# Editing a nanobody against a Nocardia STAS domain protein

The target is a STAS domain-containing protein from an unclassified Nocardia.

Target sequence: MQQRSHGANVVLAVEGEVDMSSAPVLNSALEQALRAHPPVLVVDMSKVEFFGSAGMSVLIAASDAQPNTLRVVPSYAVRRPIEVAALDQLLALFDTVEAALAAGGTPPIG

Starting nanobody, numbered sequentially along the chain: EVQLVESGGGLVQAGGSLRLSCVASGISIPDMIIAWYRQPPGNERDWVATIVLRATAYADSVKGRFTVSRDNAKNTLYLQMNSLEPEDTATYYCWDLDNDIWGQGTLVTVSS

Structure prediction before any mutation:
Amino acid sequence: MQQRSHGANVVLAVEGEVDMSSAPVLNSALEQALRAHPPVLVVDMSKVEFFGSAGMSVLIAASDAQPNTLRVVPSYAVRRPIEVAALDQLLALFDTVEAALAAGGTPPIG
Amino acid sequence: EVQLVESGGGLVQAGGSLRLSCVASGISIPDMIIAWYRQPPGNERDWVATIVLRATAYADSVKGRFTVSRDNAKNTLYLQMNSLEPEDTATYYCWDLDNDIWGQGTLVTVSS
């Protein structure tokens, strides 16, 4: 996982699989990024190839901890389980990192 | 092997209440995303509610009337349905995201 600053905002890039063994690593990275209280934290999951309930629980917990901060750029492997479980009403999804960074202070409505 | 078994369906008059149960075996409900879906007669399955940890999400058509909850000791997910309307008539299913497993369904019929 790679963290980058973009002005006051943070971009966290995630690759590979987010499963029960790797979800704790994602959770720690999110907690660390959120301690600075960035106005926006973009989690770029566009290259994630597997995503299940463990990763989903991590994203939901992070979004609950700091409302209106987390923005997710999903791959198909990430987007599909979010949409099938109808959790896109709880997570702000964007097609690209650029769109996630450009969306002002109001999350898009689904 | 993972199995989900729904129960609690039946005939109820409009304005009434029912509580559906989804008993899981072979998996632990606290670590899972489980959702309720319903299939009205002659229609496709529609999403009803989802629970993740303590977070819940509901379809607009059931918000304020339905509540999803779980009992970890019984490995059971519940759907409390209040203020039932004839449009709530459907077979109700629980669904496990990780294993893509559905239960057999339980029929709810709401008469006017």

All structures and outcomes here are computed predictions, and none has been tested by experiment.

Design 1. Valine in place of Leu97 in the binder is expected to lower affinity for the target. In the starting design, our first reference, this CDR3 leucine rests against the target's Gly52 and Pro81. With valine, no reliable bound arrangement emerges. Valine is shorter and branches close to the backbone, so it may fail to reach across this patch. Leucine stays.

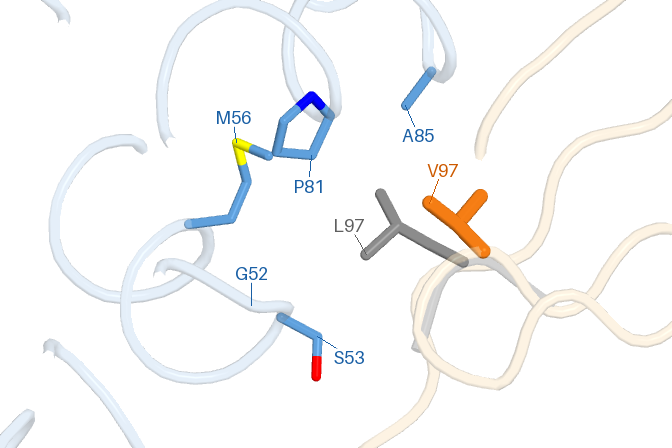
Valine in place of Leu97, laid onto the earlier pose near target Gly52, Met56 and Pro81, with the old side chain gray, the new one orange and target residues blue. The close-ups each come from a single predicted structure, whose polar contacts are dashed; the text counts only contacts that most of the models share.

Design 2. Serine in place of Asp31, valine in place of Ile33 and valine in place of Asp98 may together render the binder far less potent than the reference in predicted binding. The complex can no longer be placed with confidence. In the reference, Asp31 grazes target Ser53, Ile33 lies against Ser53 and Met56, and Asp98 hydrogen-bonds to both the backbone and side chain of Ser53. A valine side chain cannot make those bonds, a plausible cause, though three simultaneous edits leave it unproven. None is kept.

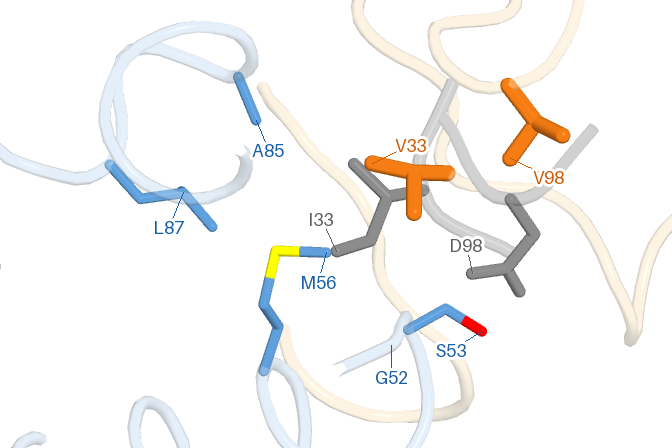
Valines in place of Ile33 and Asp98, near target Ser53, Met56 and Leu87.

Design 3. What is modeled here is aspartate in place of Thr50, leucine in place of Tyr58 and arginine in place of Leu97, and the set appears to impair binding severely. No dependable pose results. Thr50, in CDR2, had hydrogen-bonded to the backbone of target Ala85 and nestled against Ala85 and Leu87, while Tyr58 only brushed target Gln89. Charges at binder positions 50 and 97 would face largely nonpolar surface, which may be costly. The reference stands.

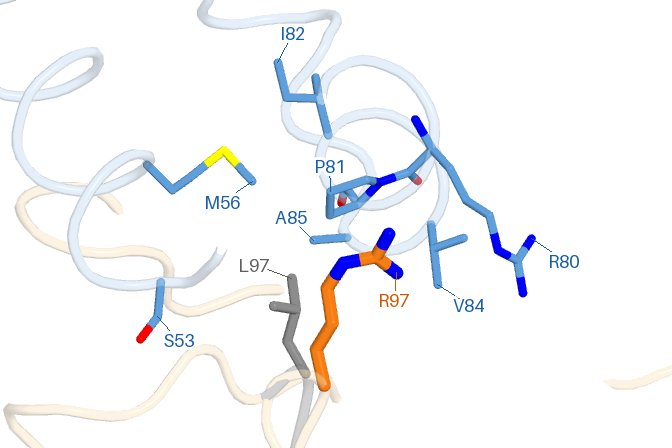
Arginine in place of Leu97, laid onto the earlier pose near target Met56, Arg80 and Pro81.

Design 4. The variant with aspartate in place of Met32 is predicted to bind more strongly. Either side chain at this CDR1 position makes only glancing contact with target Ser53. The gains lie elsewhere: the backbone of binder Ile33 now hydrogen-bonds to Ser53, and framework Trp47 meets target Gln89. Aspartate may help indirectly, by settling the loop. This becomes the reference.

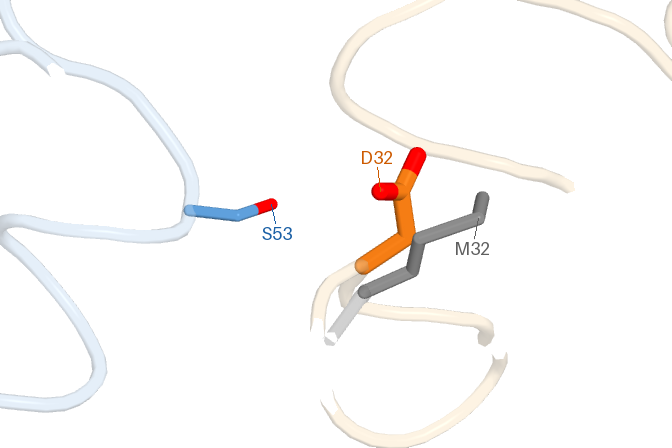
Aspartate in place of Met32, near target Ser53.

Design 5. Arginine in place of Leu53 in the binder is expected to lower affinity. The CDR2 leucine sat against target Ala61, whereas arginine lies against Ser57. The binder also loses the Ile33 backbone bond, the contact of Val52 with target Ile60, and that of Leu97 with target Pro81. A long, charged side chain seems to fit this helix face poorly and shift the wider interface. Leucine is retained.

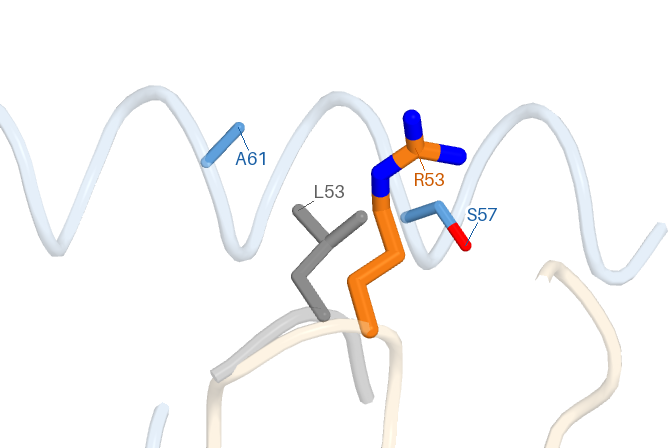
Arginine in place of Leu53, near target Ser57 and Ala61.

Design 6. Serine in place of Asp31 may, as modeled, make the binder less potent than the reference. Aspartate skimmed target Ser53, and serine skims both Ser53 and Met20, so little changes directly. However, the bond from the binder's Ile33 backbone to Ser53 disappears, suggesting a small shift in CDR1. The edit is set aside.

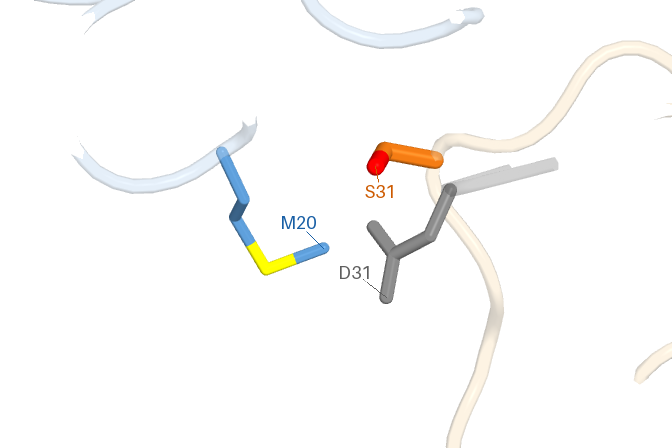
Serine in place of Asp31, near target Met20.

Design 7. Here we model arginine in place of Leu53, histidine in place of Ala55 and methionine in place of Leu97, which together appear to impair binding. Ala55 hardly reached the target, while histidine hydrogen-bonds to its Asp64 and lies against Ile60 and Leu90. Methionine keeps contact with target Met56 but exchanges Pro81 for Ser53. Arginine only grazes target Ser57 and Ala61, and the Ile33 backbone bond is lost again. Since arginine was unfavorable alone, it may be masking useful edits. The reference is unchanged.

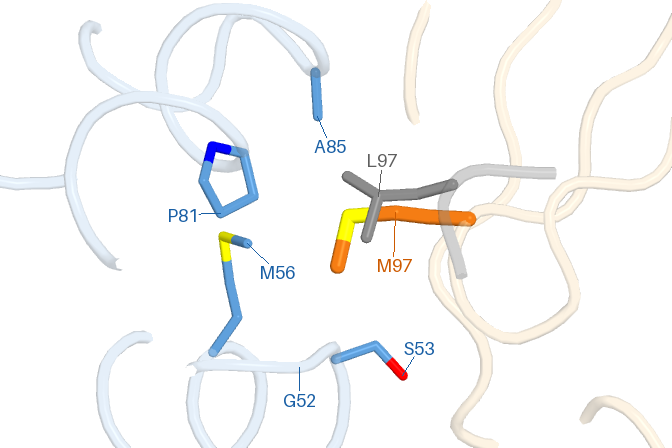
Methionine in place of Leu97, near target Ser53, Met56 and Pro81.

Design 8. The variant with isoleucine in place of Asp32, glycine in place of Tyr58 and tyrosine in place of Asp98 is predicted to bind far less strongly. It has no trustworthy pose. The edits remove the helpful Asp32, replace the compact Asp98 that bonded to target Ser53 with a bulky ring, and may loosen the backbone at Tyr58, which bonded to target Gln89. Any of these could be responsible, and all are dropped.

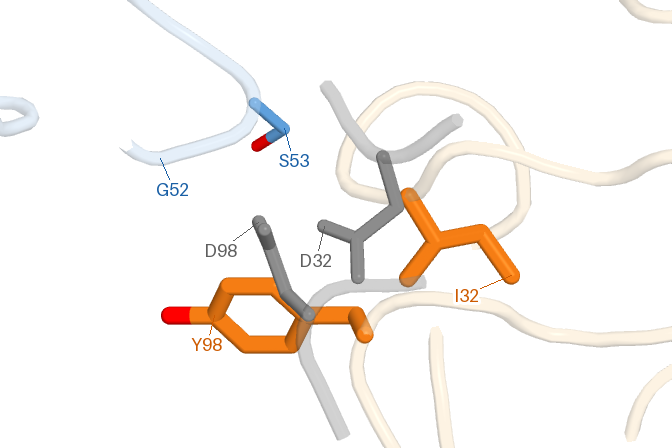
Tyrosine in place of Asp98 and isoleucine in place of Asp32, near target Gly52 and Ser53.

Design 9. Proline in place of Thr50, leucine in place of Ala57 and glutamate in place of Asp98 are expected to lower affinity sharply. Again the binder cannot be confidently positioned. Proline lacks the hydroxyl available for bonding to target Ala85 and can distort a strand. Glutamate keeps the charge of Asp98 but may overshoot target Ser53. Ala57 had touched target Gln89 and Leu90, and the effect of enlarging it cannot be separated here. Nothing carries forward.

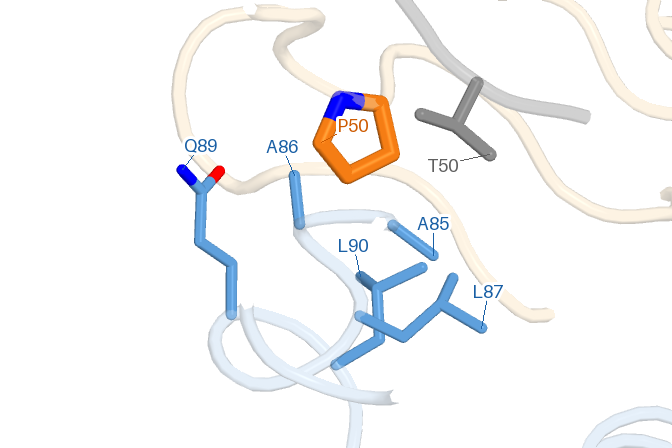
Proline in place of Thr50, near target Ala85, Ala86 and Leu87.

Design 10. Histidine in place of Ala55, leucine in place of Ala57 and methionine in place of Leu97 may make the binder far more potent than the reference, according to the prediction. Histidine again hydrogen-bonds to target Asp64 and leans on Leu90. Leucine also meets Leu90, giving up alanine's contact with Gln89, and methionine preserves the contacts with target Met56 and Pro81. Binder Leu53 gains target Ile60 and Tyr37 gains target Val84, although a few other contacts fade. Compared with design 7, this one keeps Leu53 and adds Leu57, and either could explain the difference. All three edits enter the reference.

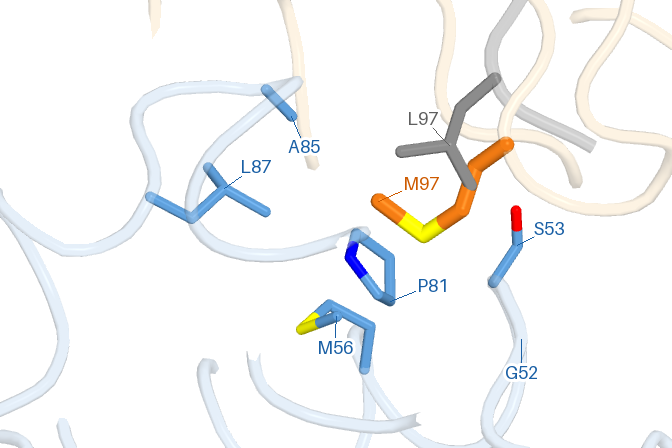
Methionine in place of Leu97, near target Gly52, Met56 and Pro81.

Design 11. We next model serine in place of Asp31, asparagine in place of Leu57 and glutamine in place of Asp100, and they appear to impair binding greatly. Serine gains a backbone hydrogen bond to target Ser53. Asparagine still touches target Leu90, but offers a polar amide to a greasy side chain. Neutral glutamine loses the salt bridge that Asp100, in CDR3, made with target Arg80. These last two changes plausibly outweigh the new bond, and the reference holds.

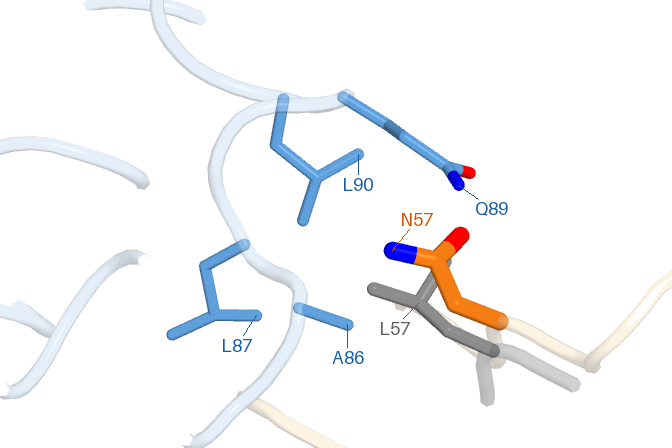
Asparagine in place of Leu57, near target Leu87, Gln89 and Leu90.

Design 12. The variant with tyrosine in place of Asn99 is predicted to bind about as strongly as the reference. Neither residue makes lasting contact with the target, so the ring presumably has nothing to engage, even within CDR3. Asparagine stays.

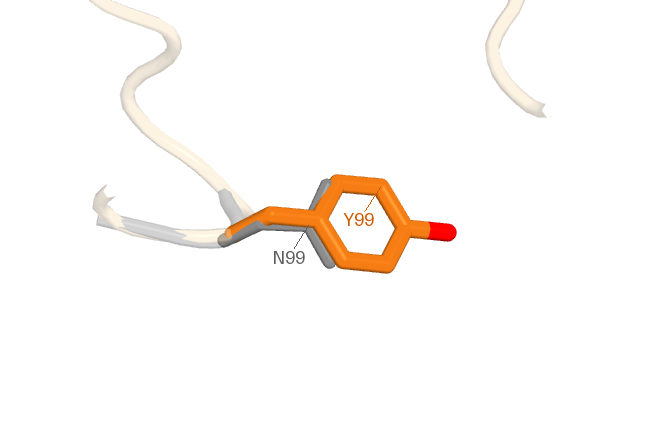
Tyrosine in place of Asn99, with no target residue close enough to draw.

Design 13. Tyrosine in place of Asp31, asparagine in place of Arg54 and glutamate in place of His55 are expected to lower affinity. Binder position 31 still just brushes target Ser53, and position 54 stays clear of the target. The evident loss is at 55, where glutamate gives up histidine's hold on target Asp64 and Leu90, perhaps because the two carboxylates repel. The edits are discarded.

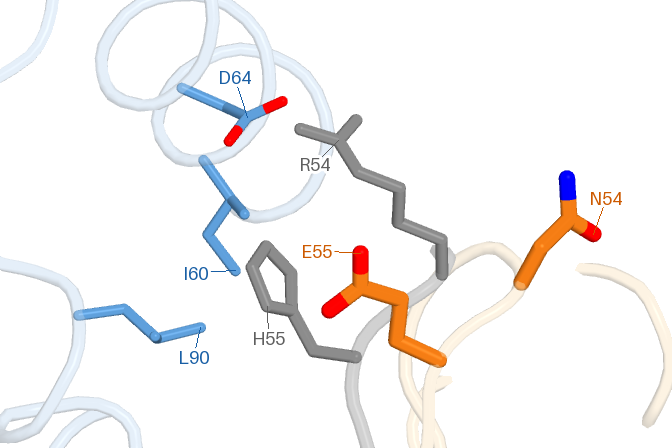
Glutamate in place of His55 and asparagine in place of Arg54, near target Ile60, Asp64 and Leu90.

Design 14. Asparagine in place of Asp32, lysine in place of Arg54 and valine in place of Leu57 may, as modeled, leave the binder less potent. Asparagine grazes target Ser53 as aspartate did, lysine comes faintly into touch with target Asp64, and valine keeps target Leu90 while adding Gln89. Farther off, the Asp100 salt bridge breaks, and binder Tyr37 and Trp95 stop pressing on target Val84 and Pro81, respectively. The local contacts do not explain these distant losses. We keep the reference.

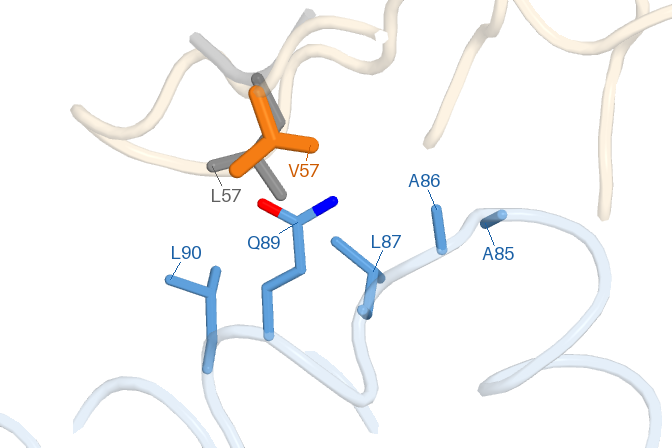
Valine in place of Leu57, near target Leu87, Gln89 and Leu90.

Design 15. This model has asparagine in place of Asp31, phenylalanine in place of Ile33 and arginine in place of His55, and predicted binding appears impaired. Asparagine loses touch with the target. Arginine forms a salt bridge with target Asp64, and phenylalanine adds target Ser57 to Ser53 and Met56, but the backbone bond at position 33 goes. Binder Val52 and Leu53 also lose target Ile60 and Ala61, respectively. The larger side chains may be nudging CDR2 off the helix, so a new salt bridge is no guarantee. None is adopted.

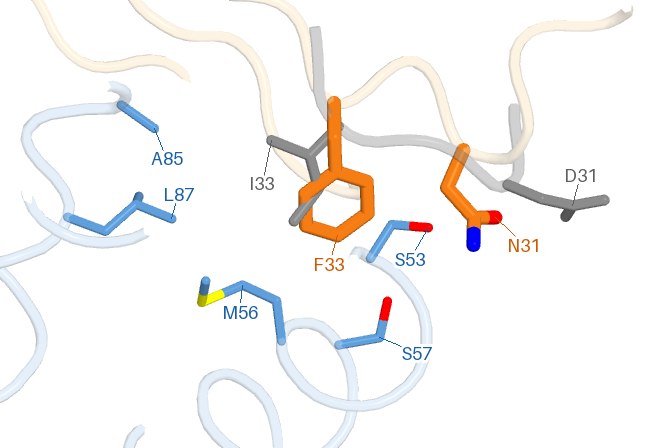
Phenylalanine in place of Ile33 and asparagine in place of Asp31, near target Ser53, Met56 and Ser57.

Design 16. The variant with methionine in place of Ile33, serine in place of Leu53 and threonine in place of Arg54 is predicted to bind far less strongly. Methionine keeps the backbone bond to target Ser53 and extends to Ala85 and Leu87, while position 54 remains out of contact. Leu53 had covered target Ser57, Ile60 and Ala61, but serine scarcely reaches Ser57. Uncovering that patch is the likeliest cost. The reference remains.

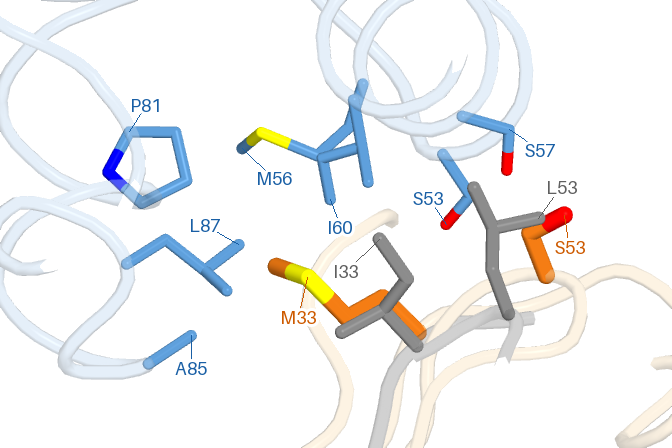
Methionine in place of Ile33 and serine in place of Leu53, near target Met56, Ser57 and Ile60.

Design 17. Serine in place of Asp31, valine in place of Ile33 and leucine in place of Ile34 are expected to raise affinity. Serine still only grazes target Ser53, and position 34 stays off the interface. Valine keeps target Ser53 and Met56 and adds Leu87. The backbone bond to Ser53 passes from binder position 33 to Asp32, and binder Ile29 now meets target Met20. CDR1 seems to reseat as a whole, which may be why Ser31, unfavorable alone in design 6, is accommodated here. Design 2 shared two of these edits, strengthening the suspicion that losing Asp98 hurt it. All three join the reference.

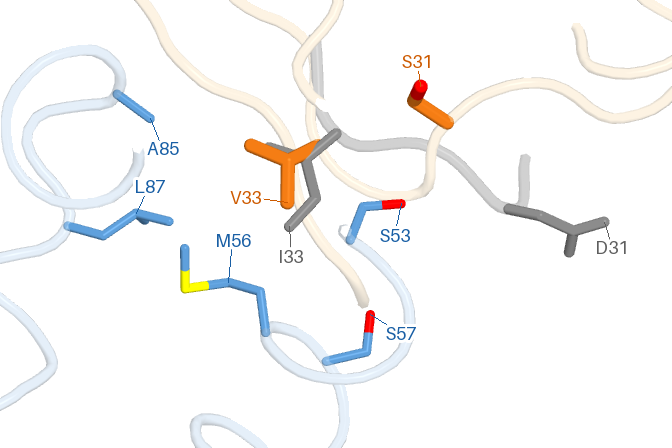
Valine in place of Ile33 and serine in place of Asp31, near target Ser53, Met56 and Leu87.

Design 18. Threonine in place of Asp32, leucine in place of Thr50 and valine in place of Met97 may render the binder far less potent than the reference in predicted binding. No convincing pose is found. Asp32 had hydrogen-bonded to target Ser53 and Ser57, and Thr50 to target Ala85, a bond leucine's side chain cannot offer. Met97 had spread across target Phe51, Gly52, Ser53, Met56 and Pro81. Valine there was enough to unsettle the pose in design 1, but all three edits may contribute. They are not kept.

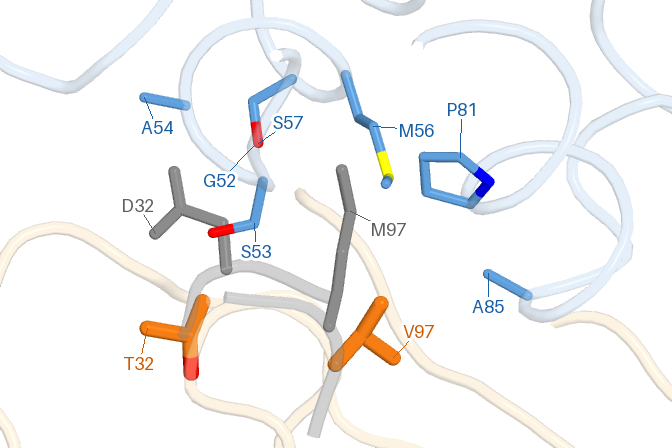
Valine in place of Met97 and threonine in place of Asp32, near target Ser53, Met56, Ser57 and Pro81.

The best overall is design 17, predicted to bind far more strongly than the start, with a confidently modeled interface. It carries Ser31, Asp32, Val33, Leu34, His55, Leu57 and Met97.

Final sequence: EVQLVESGGGLVQAGGSLRLSCVASGISIPSDVLAWYRQPPGNERDWVATIVLRHTLYADSVKGRFTVSRDNAKNTLYLQMNSLEPEDTATYYCWDMDNDIWGQGTLVTVSS

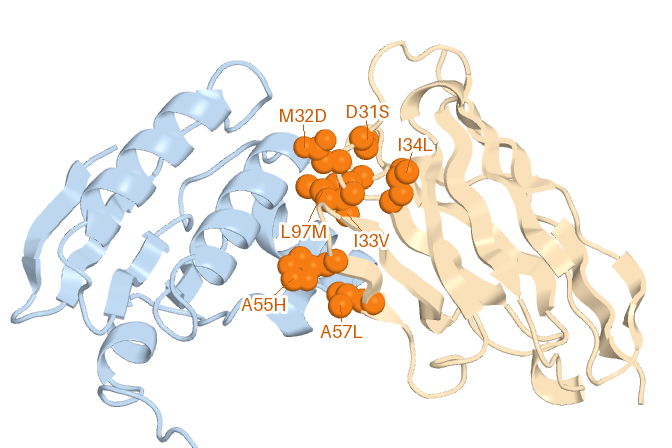
The final complex, with the target pale blue, the binder pale orange and side chains that differ from the start as orange spheres.

For this target, the predictions favor nonpolar cover of its helical surface, flanked by well-placed polar partners. On the binder, that means valine or isoleucine at 33 and methionine or leucine at 97 against target Met56, leucine at 53 over target Ile60 and Ala61, and leucine at 57 beside target Leu90. Binder Tyr37, Trp47, Trp95 and Trp102, never edited, cover the target's Pro81, Val84 and Ala86. The favored polar partners are binder Asp32 and Asp98 at target Ser53, Thr50 at the backbone of target Ala85, His55 at target Asp64, and Asp100 at target Arg80.

The predictions disfavor valine at binder position 97 and arginine at 53, each tested alone. From combined edits, and so less certainly, they also disfavor serine at 53, asparagine at 57, an acid at 55, a bulky ring at 33 and a neutral residue at 100. Every design that replaced Thr50 or Asp98 lost its reliable pose, so both are best left in place.